# Single-residue variants of an antibody Fv against a glycyl-tRNA synthetase subunit

The target was a Bacteroidota protein annotated as glycyl-tRNA synthetase subunit alpha, or possibly one domain of it. Its site combined short strands with loops bearing exposed aromatic and acidic residues.

Target sequence: MDFKKTFLFFSFLAYCTFQAQTLNLYGGADQDQYLGCLNCDTFDKNSIWNKYSDYGNVYSSKSIWNTYGNYGSSYSTYSPWSSYASYPPVIVDQDGNFFGFLTLNTYKSERSELELAHILCKYHEDIKTDINGWYEKLFR

Starting Fv: VH: QVQLVQSGAEVKKPGASVKVSCKASGYTSTNFVIHWVRQAPGQGLEWMGWIAYDDGDTKYAPRLQDRVTMTRDTSTSTVYMELSSLRSEDTAVYYCARKQLVADMYWGQGTTVTVSS VL: DVVMTQSPLSLPVTLGQPASISCKSSQSRLDDDQADIINWFQQRPGQSPRRLIYWVSKRASGVPDRFSGSGSGTDFTLKISRVEAEDVGVYYCMQSLDSVSTFGQGTRLEIK

Backbone model:
Amino acid sequence: MDFKKTFLFFSFLAYCTFQAQTLNLYGGADQDQYLGCLNCDTFDKNSIWNKYSDYGNVYSSKSIWNTYGNYGSSYSTYSPWSSYASYPPVIVDQDGNFFGFLTLNTYKSERSELELAHILCKYHEDIKTDINGWYEKLFR
Amino acid sequence: QVQLVQSGAEVKKPGASVKVSCKASGYTSTNFVIHWVRQAPGQGLEWMGWIAYDDGDTKYAPRLQDRVTMTRDTSTSTVYMELSSLRSEDTAVYYCARKQLVADMYWGQGTTVTVSS
Amino acid sequence: DVVMTQSPLSLPVTLGQPASISCKSSQSRLDDDQADIINWFQQRPGQSPRRLIYWVSKRASGVPDRFSGSGSGTDFTLKISRVEAEDVGVYYCMQSLDSVSTFGQGTRLEIK
């Protein structure tokens, strides 16, 4: 029970040492397709946790939760959820610092070591069915 | 060390096609993108498009999309840019540029294409 | 389509003085946290272009710290804190939006 809270606490402590950072996701082969904010709240228009946003809506072409889209299908080379994707999305903060690829491909050079990225990879199938509930588990 | 070596200069007549090659070396993975950029004499840079090396996906500048084709040959690590229906205003130096990661970009030496009657 | 407008188009600068180049996009994302994809390139006479700045403000490898980028929304700036003789050339901004990249017209920097 407290393991998940402790795990999240360590992730946020490490994250907080870099001040209040916004972690953004960019996809496509040229890494110029904005795919949303990974750590924004559920009311932010850019948040992957806002089920009404372009980035959190499971039917949006820009959403990593859309199983039929380029960025959410387990068969797409642009999706974080493809184990063999050649062009998975990248995590970049608002200052342009690179935090690795968000990808199930554990052999991908520069795969993100962020705890949030690993949580997303592990639970993405569950998260997309209960976005608000998972936000509460991870951030509150 | 990443290197991009482009094919040599070409002289073409209006209405012909040109195919410029860009051979990439010194990389350890195939998930890179090659951009093509041209520069007419005395003019600025014009982005032409990119090709994703691993899957062959492309994006072309809207102004050129009817005349440009980008392809790759994975057996020779070479990317090609073909421009058809050449006009005198297509006279330019054509550059390939490889984007490896967000931070890095490597440029070929340029290929001069001259279109004259 | 995006249009990138640079000013000035010609920039004569006294050696050792600062220089500033403006780039204005016809389109941008509304939120700066989306990281506007703005690059700055230098082209010295007779050479291939070289990337100076990526992601608005990040210096590329090997670029001297006298070069800096800033901006948000539609307005972006490249600054050179002290111009050196080797800085002569043409400078281009480029925005990438929806997988399409667009260069500005270029700014020619010359020593007075």

Binder residues are prefixed H: (heavy chain) or L: (light chain), and target residues have no prefix. Numbering runs sequentially along each chain rather than following an antibody scheme. None of these binders was made or assayed, and all structures and binding effects were computed.

In the starting model, the heavy chain met the target loops at Ala29, Asp30, Tyr78, Ser86 and Tyr87, while the light chain covered a patch that included Tyr26, Asp32, Tyr34 and Val92. Each design introduced one swap into the incumbent, the best design so far, and was compared with it.

(1) L:Gln34→Pro, in CDR-L1, was predicted to boost binding. The glutamine had rested against Tyr34 and hydrogen-bonded to Asn46 and, through the backbone, to Tyr26. Proline gave up those bonds and lay against Tyr34 and Asn46. Its ring may have offered Tyr34 a better nonpolar surface while stiffening the loop. This design became the incumbent.

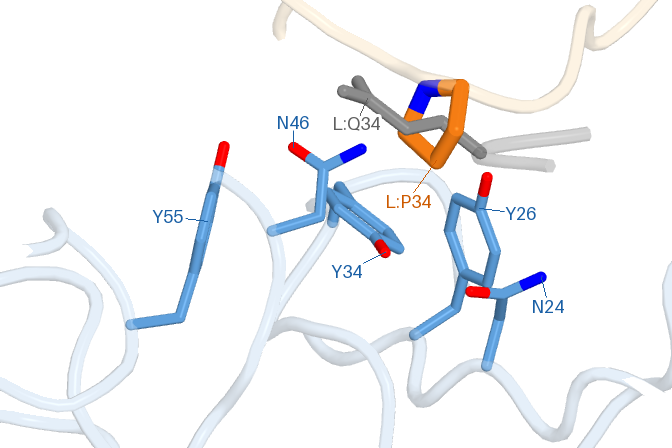
L:Gln34→Pro near Tyr26, Tyr34 and Asn46, with the old side chain in gray, the new one in orange and target residues in blue. Each close-up shows one of several predicted models, with close polar atoms joined by dashes; the discussion ignores those that don't recur across predictions.

(2) H:Tyr53→Arg, in CDR-H2, was expected to hurt binding severely. The tyrosine had formed a backbone hydrogen bond with Tyr87, but the arginine variant could not be placed reliably on the target. A flexible, charged side chain may have supported the loop less well than a ring did. The incumbent stood.

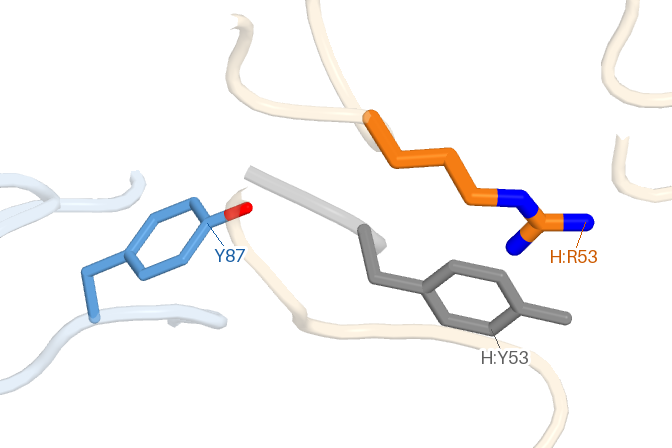
H:Tyr53→Arg, shown with target Tyr87.

(3) H:Asn31→Asp, in CDR-H1, was predicted to stabilize the complex. In the incumbent, the asparagine had simply leaned on Tyr87, whereas aspartate sat against Ser86 and formed a salt bridge with Lys108. Elsewhere, L:Lys58 drew against Asn97 and L:Trp55 left Gly96. Because asparagine and aspartate are nearly equal in size, the new charge pairing was the likeliest cause. The swap was carried forward.

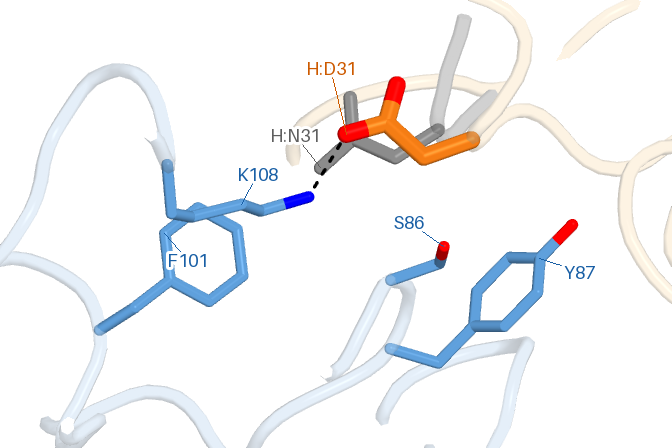
H:Asn31→Asp with target Ser86, Tyr87 and Lys108.

(4) With L:Ser57→Asp in CDR-L2, predicted binding was essentially unchanged. Both residues only grazed Asp95. L:Ala35 gained contact with Tyr26, while L:Lys58 lost its hold on Asn97 and L:Ser99 lost its hydrogen bond to Asp32. These shifts either offset one another or mattered little, and the swap was not kept.

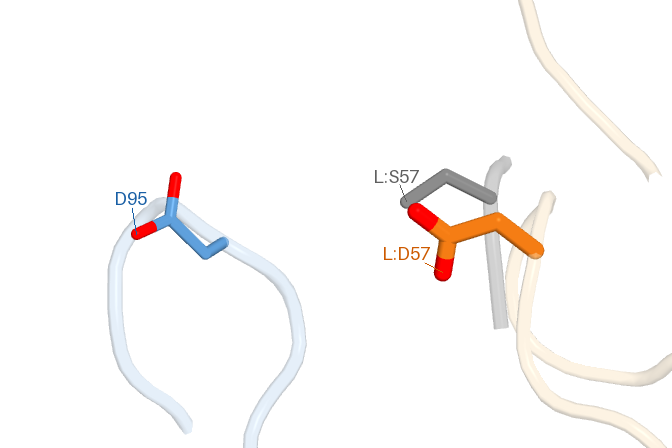
L:Ser57→Asp beside target Asp95.

(5) The design carrying H:Ala52→Ser, in CDR-H2, was expected to be a weaker binder. Both side chains nestled against Tyr87, so the contacts did not explain the difference. One possibility was that the added hydroxyl shed water without finding a hydrogen-bond partner. Alanine was retained.

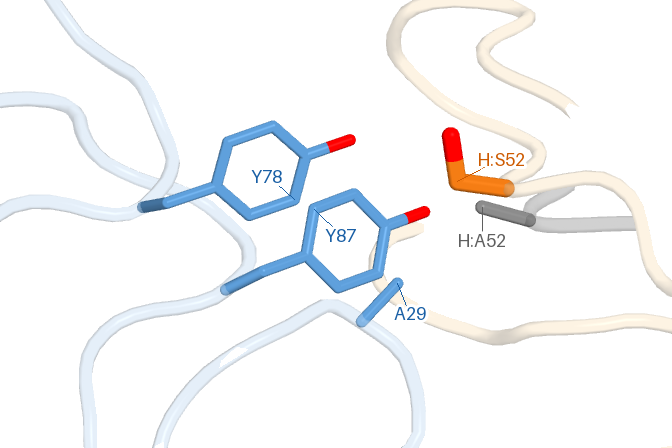
H:Ala52→Ser among target Ala29, Tyr78 and Tyr87.

(6) H:Asp31→Ser, in CDR-H1, was predicted to diminish binding. Serine hydrogen-bonded to Lys108 and the Ser86 backbone but could not form the salt bridge. L:Trp55 regained Gly96, L:Lys58 fitted less closely against Asn97, and the bond from L:Ser99 to Asp32 disappeared. A neutral hydroxyl appeared to be an incomplete substitute for a negative charge facing lysine, and aspartate stayed.

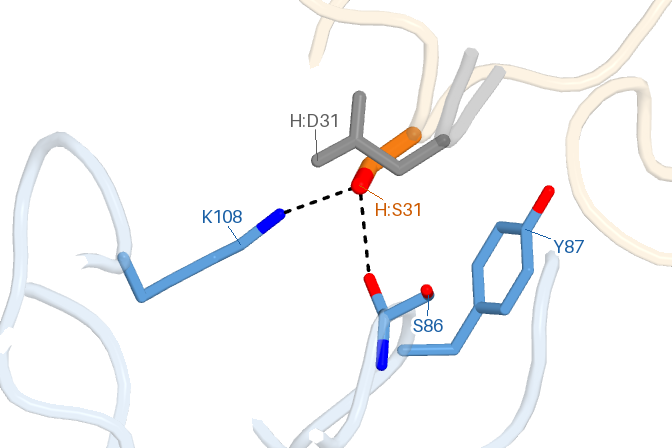
H:Asp31→Ser with target Ser86, Tyr87 and Lys108.

(7) L:Pro34→Tyr, in CDR-L1, was expected neither to help nor to hurt. The new side chain lay against target Tyr34, as proline had. This suggested that a ring surface facing Tyr34 mattered more than proline's particular backbone constraint. The incumbent kept its proline.

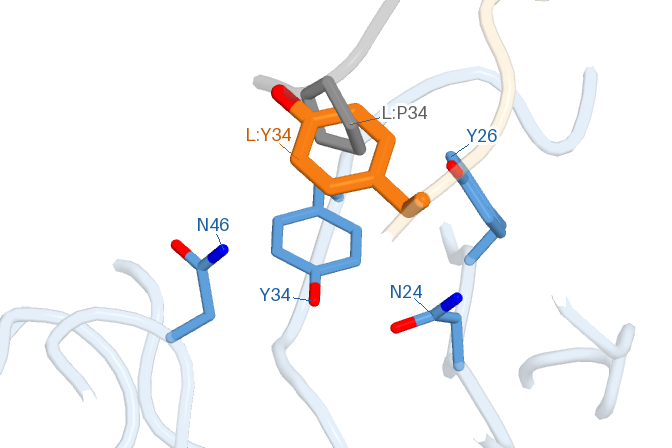
L:Pro34→Tyr near target Asn24, Tyr26, Tyr34 and Asn46, with the old binder superimposed on the new pose.

(8) H:Asp31→Ile, in CDR-H1, was predicted to destabilize the complex greatly. Aspartate had touched Ser86 and paired with Lys108, and no dependable arrangement of the complex emerged with isoleucine. A branched hydrocarbon offers neither a charge nor a hydrogen bond, which may explain why it fared worse than serine. The swap was discarded.

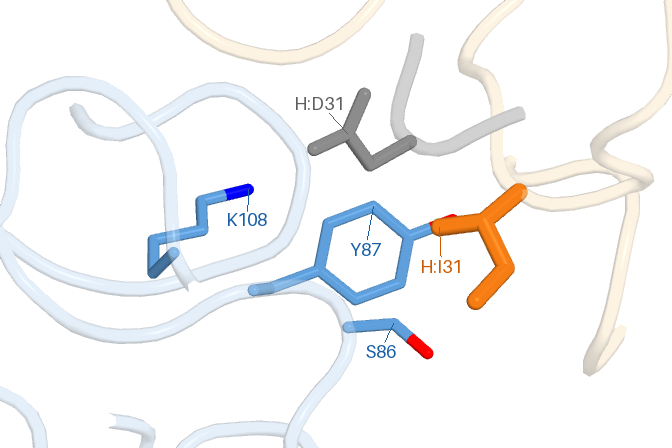
H:Asp31→Ile, shown with target Ser86, Tyr87 and Lys108.

(9) L:Trp55→Phe, in CDR-L2, gave what was expected to be a weaker binder. Tryptophan had spanned the strand residues Tyr26 and Val92, whereas phenylalanine reached only Val92. The smaller ring apparently could not cover this nonpolar patch, and tryptophan remained.

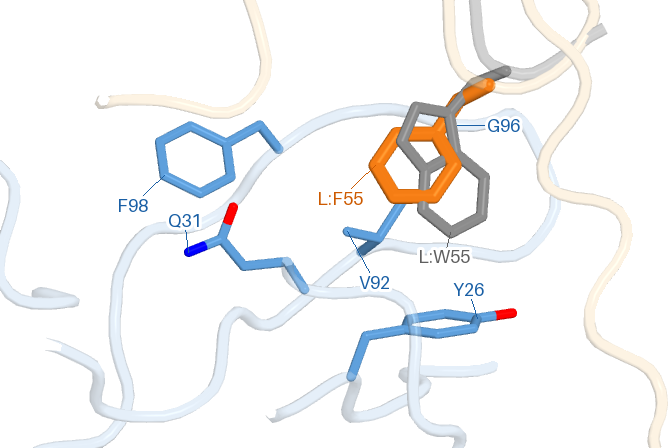
L:Trp55→Phe with target Tyr26, Val92, Gly96 and Phe98.

(10) H:Tyr53→Leu, in CDR-H2, was predicted to diminish binding. The backbone hydrogen bond to Tyr87 gave way to a glancing contact. Since leucine has the same backbone groups, the tyrosine ring probably acted indirectly by positioning the loop, a reading that also fitted the arginine result. The incumbent was unchanged.

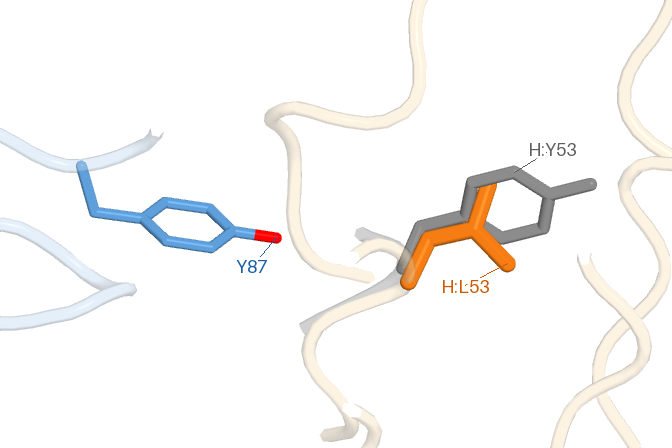
H:Tyr53→Leu beside target Tyr87.

(11) For L:Ser99→Ile, in CDR-L3, no appreciable change in binding was predicted. Serine had hydrogen-bonded to Asp32, while isoleucine merely brushed Asp32 and Gln33. That bond seemed to contribute little, perhaps because water could replace it. The swap was not adopted.

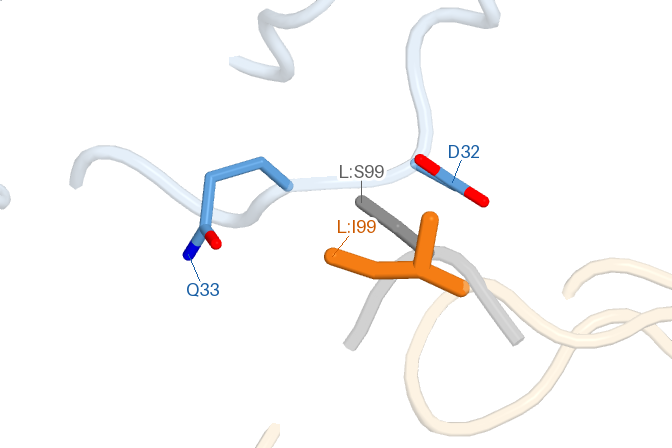
L:Ser99→Ile near target Asp32 and Gln33.

(12) L:Pro34→Asp, in CDR-L1, was expected to hurt binding substantially. Proline had sat against Tyr34, but aspartate scarcely reached it. Unlike glutamine, proline or tyrosine, it supplied little packing surface, and it added negative charge near an already acidic part of the target. Either effect could have contributed, and proline was retained.

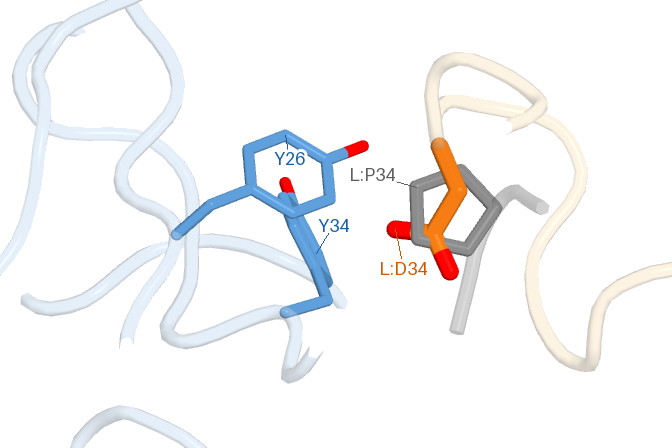
L:Pro34→Asp with target Tyr26 and Tyr34.

(13) H:Ala52→Asn, in CDR-H2, was predicted to destabilize the complex sharply. Alanine had fitted against Tyr87, and the asparagine model was too uncertain for contacts to be assigned. Together with the serine result, this suggested a tight space that became less accommodating as size and polarity rose. Alanine stayed in place.

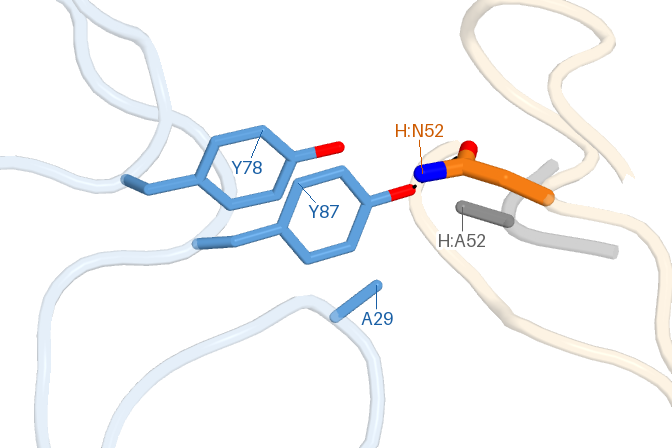
H:Ala52→Asn, shown with target Ala29, Tyr78 and Tyr87.

(14) L:Ser101→Asn, in CDR-L3, was predicted to boost binding greatly. Serine had made no consistent contact with the target, and asparagine only skimmed Asp30. Elsewhere, H:Val33 came against Tyr87 and L:Arg29 gained a hydrogen bond to the Asp32 backbone, while L:Ser99 lost its bond to Asp32. The direct contact did not explain so large an effect, which may have reflected a resettling of the surrounding loops. This design became the incumbent.

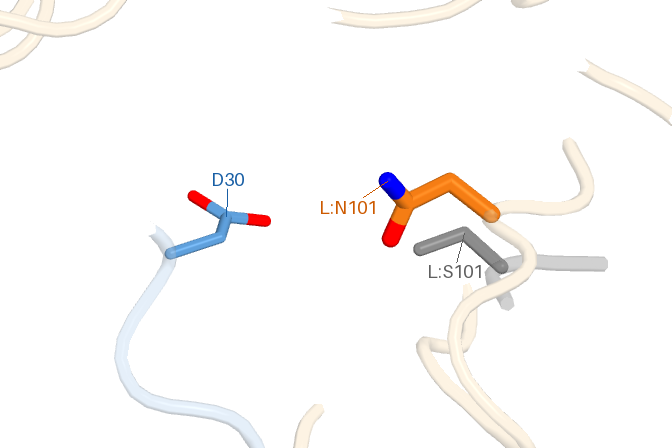
L:Ser101→Asn beside target Asp30.

The best design overall was design 14, which combined L:Gln34→Pro, H:Asn31→Asp and L:Ser101→Asn. It was expected to be a much stronger binder than the starting Fv, and its interface was modelled with confidence.

Final Fv: VH: QVQLVQSGAEVKKPGASVKVSCKASGYTSTDFVIHWVRQAPGQGLEWMGWIAYDDGDTKYAPRLQDRVTMTRDTSTSTVYMELSSLRSEDTAVYYCARKQLVADMYWGQGTTVTVSS VL: DVVMTQSPLSLPVTLGQPASISCKSSQSRLDDDPADIINWFQQRPGQSPRRLIYWVSKRASGVPDRFSGSGSGTDFTLKISRVEAEDVGVYYCMQSLDSVNTFGQGTRLEIK

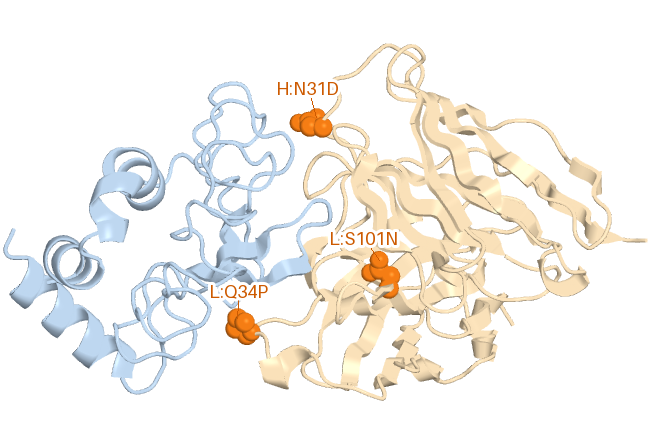
The whole final complex, with the target in pale blue, the binder in pale orange and the side chains that differ from the start as orange spheres.

On the heavy chain, the predictions favored a close fit around target Ser86 and Tyr87. This meant an acidic residue at H:31 to pair with Lys108, a small nonpolar one at H:52 against Tyr87, and tyrosine at H:53. In both the starting and final models, H:Asp54 also bonded to this loop, and H:His35, H:Trp50 and H:Lys99 surrounded Asp30, although none of these positions was varied.

On the light chain, the predictions favored a ring at L:34, either proline or tyrosine, against target Tyr34, and tryptophan at L:55 to span Tyr26 and Val92. Asparagine was strongly preferred to serine at L:101, possibly for indirect reasons, while L:57 and L:99 were indifferent to the swaps tried. The changes to avoid, by the same predictions, were removing the charge at H:31, adding bulk or polarity at H:52, replacing the ring at H:53 with leucine or arginine, shrinking the aromatic at L:55, and placing aspartate at L:34.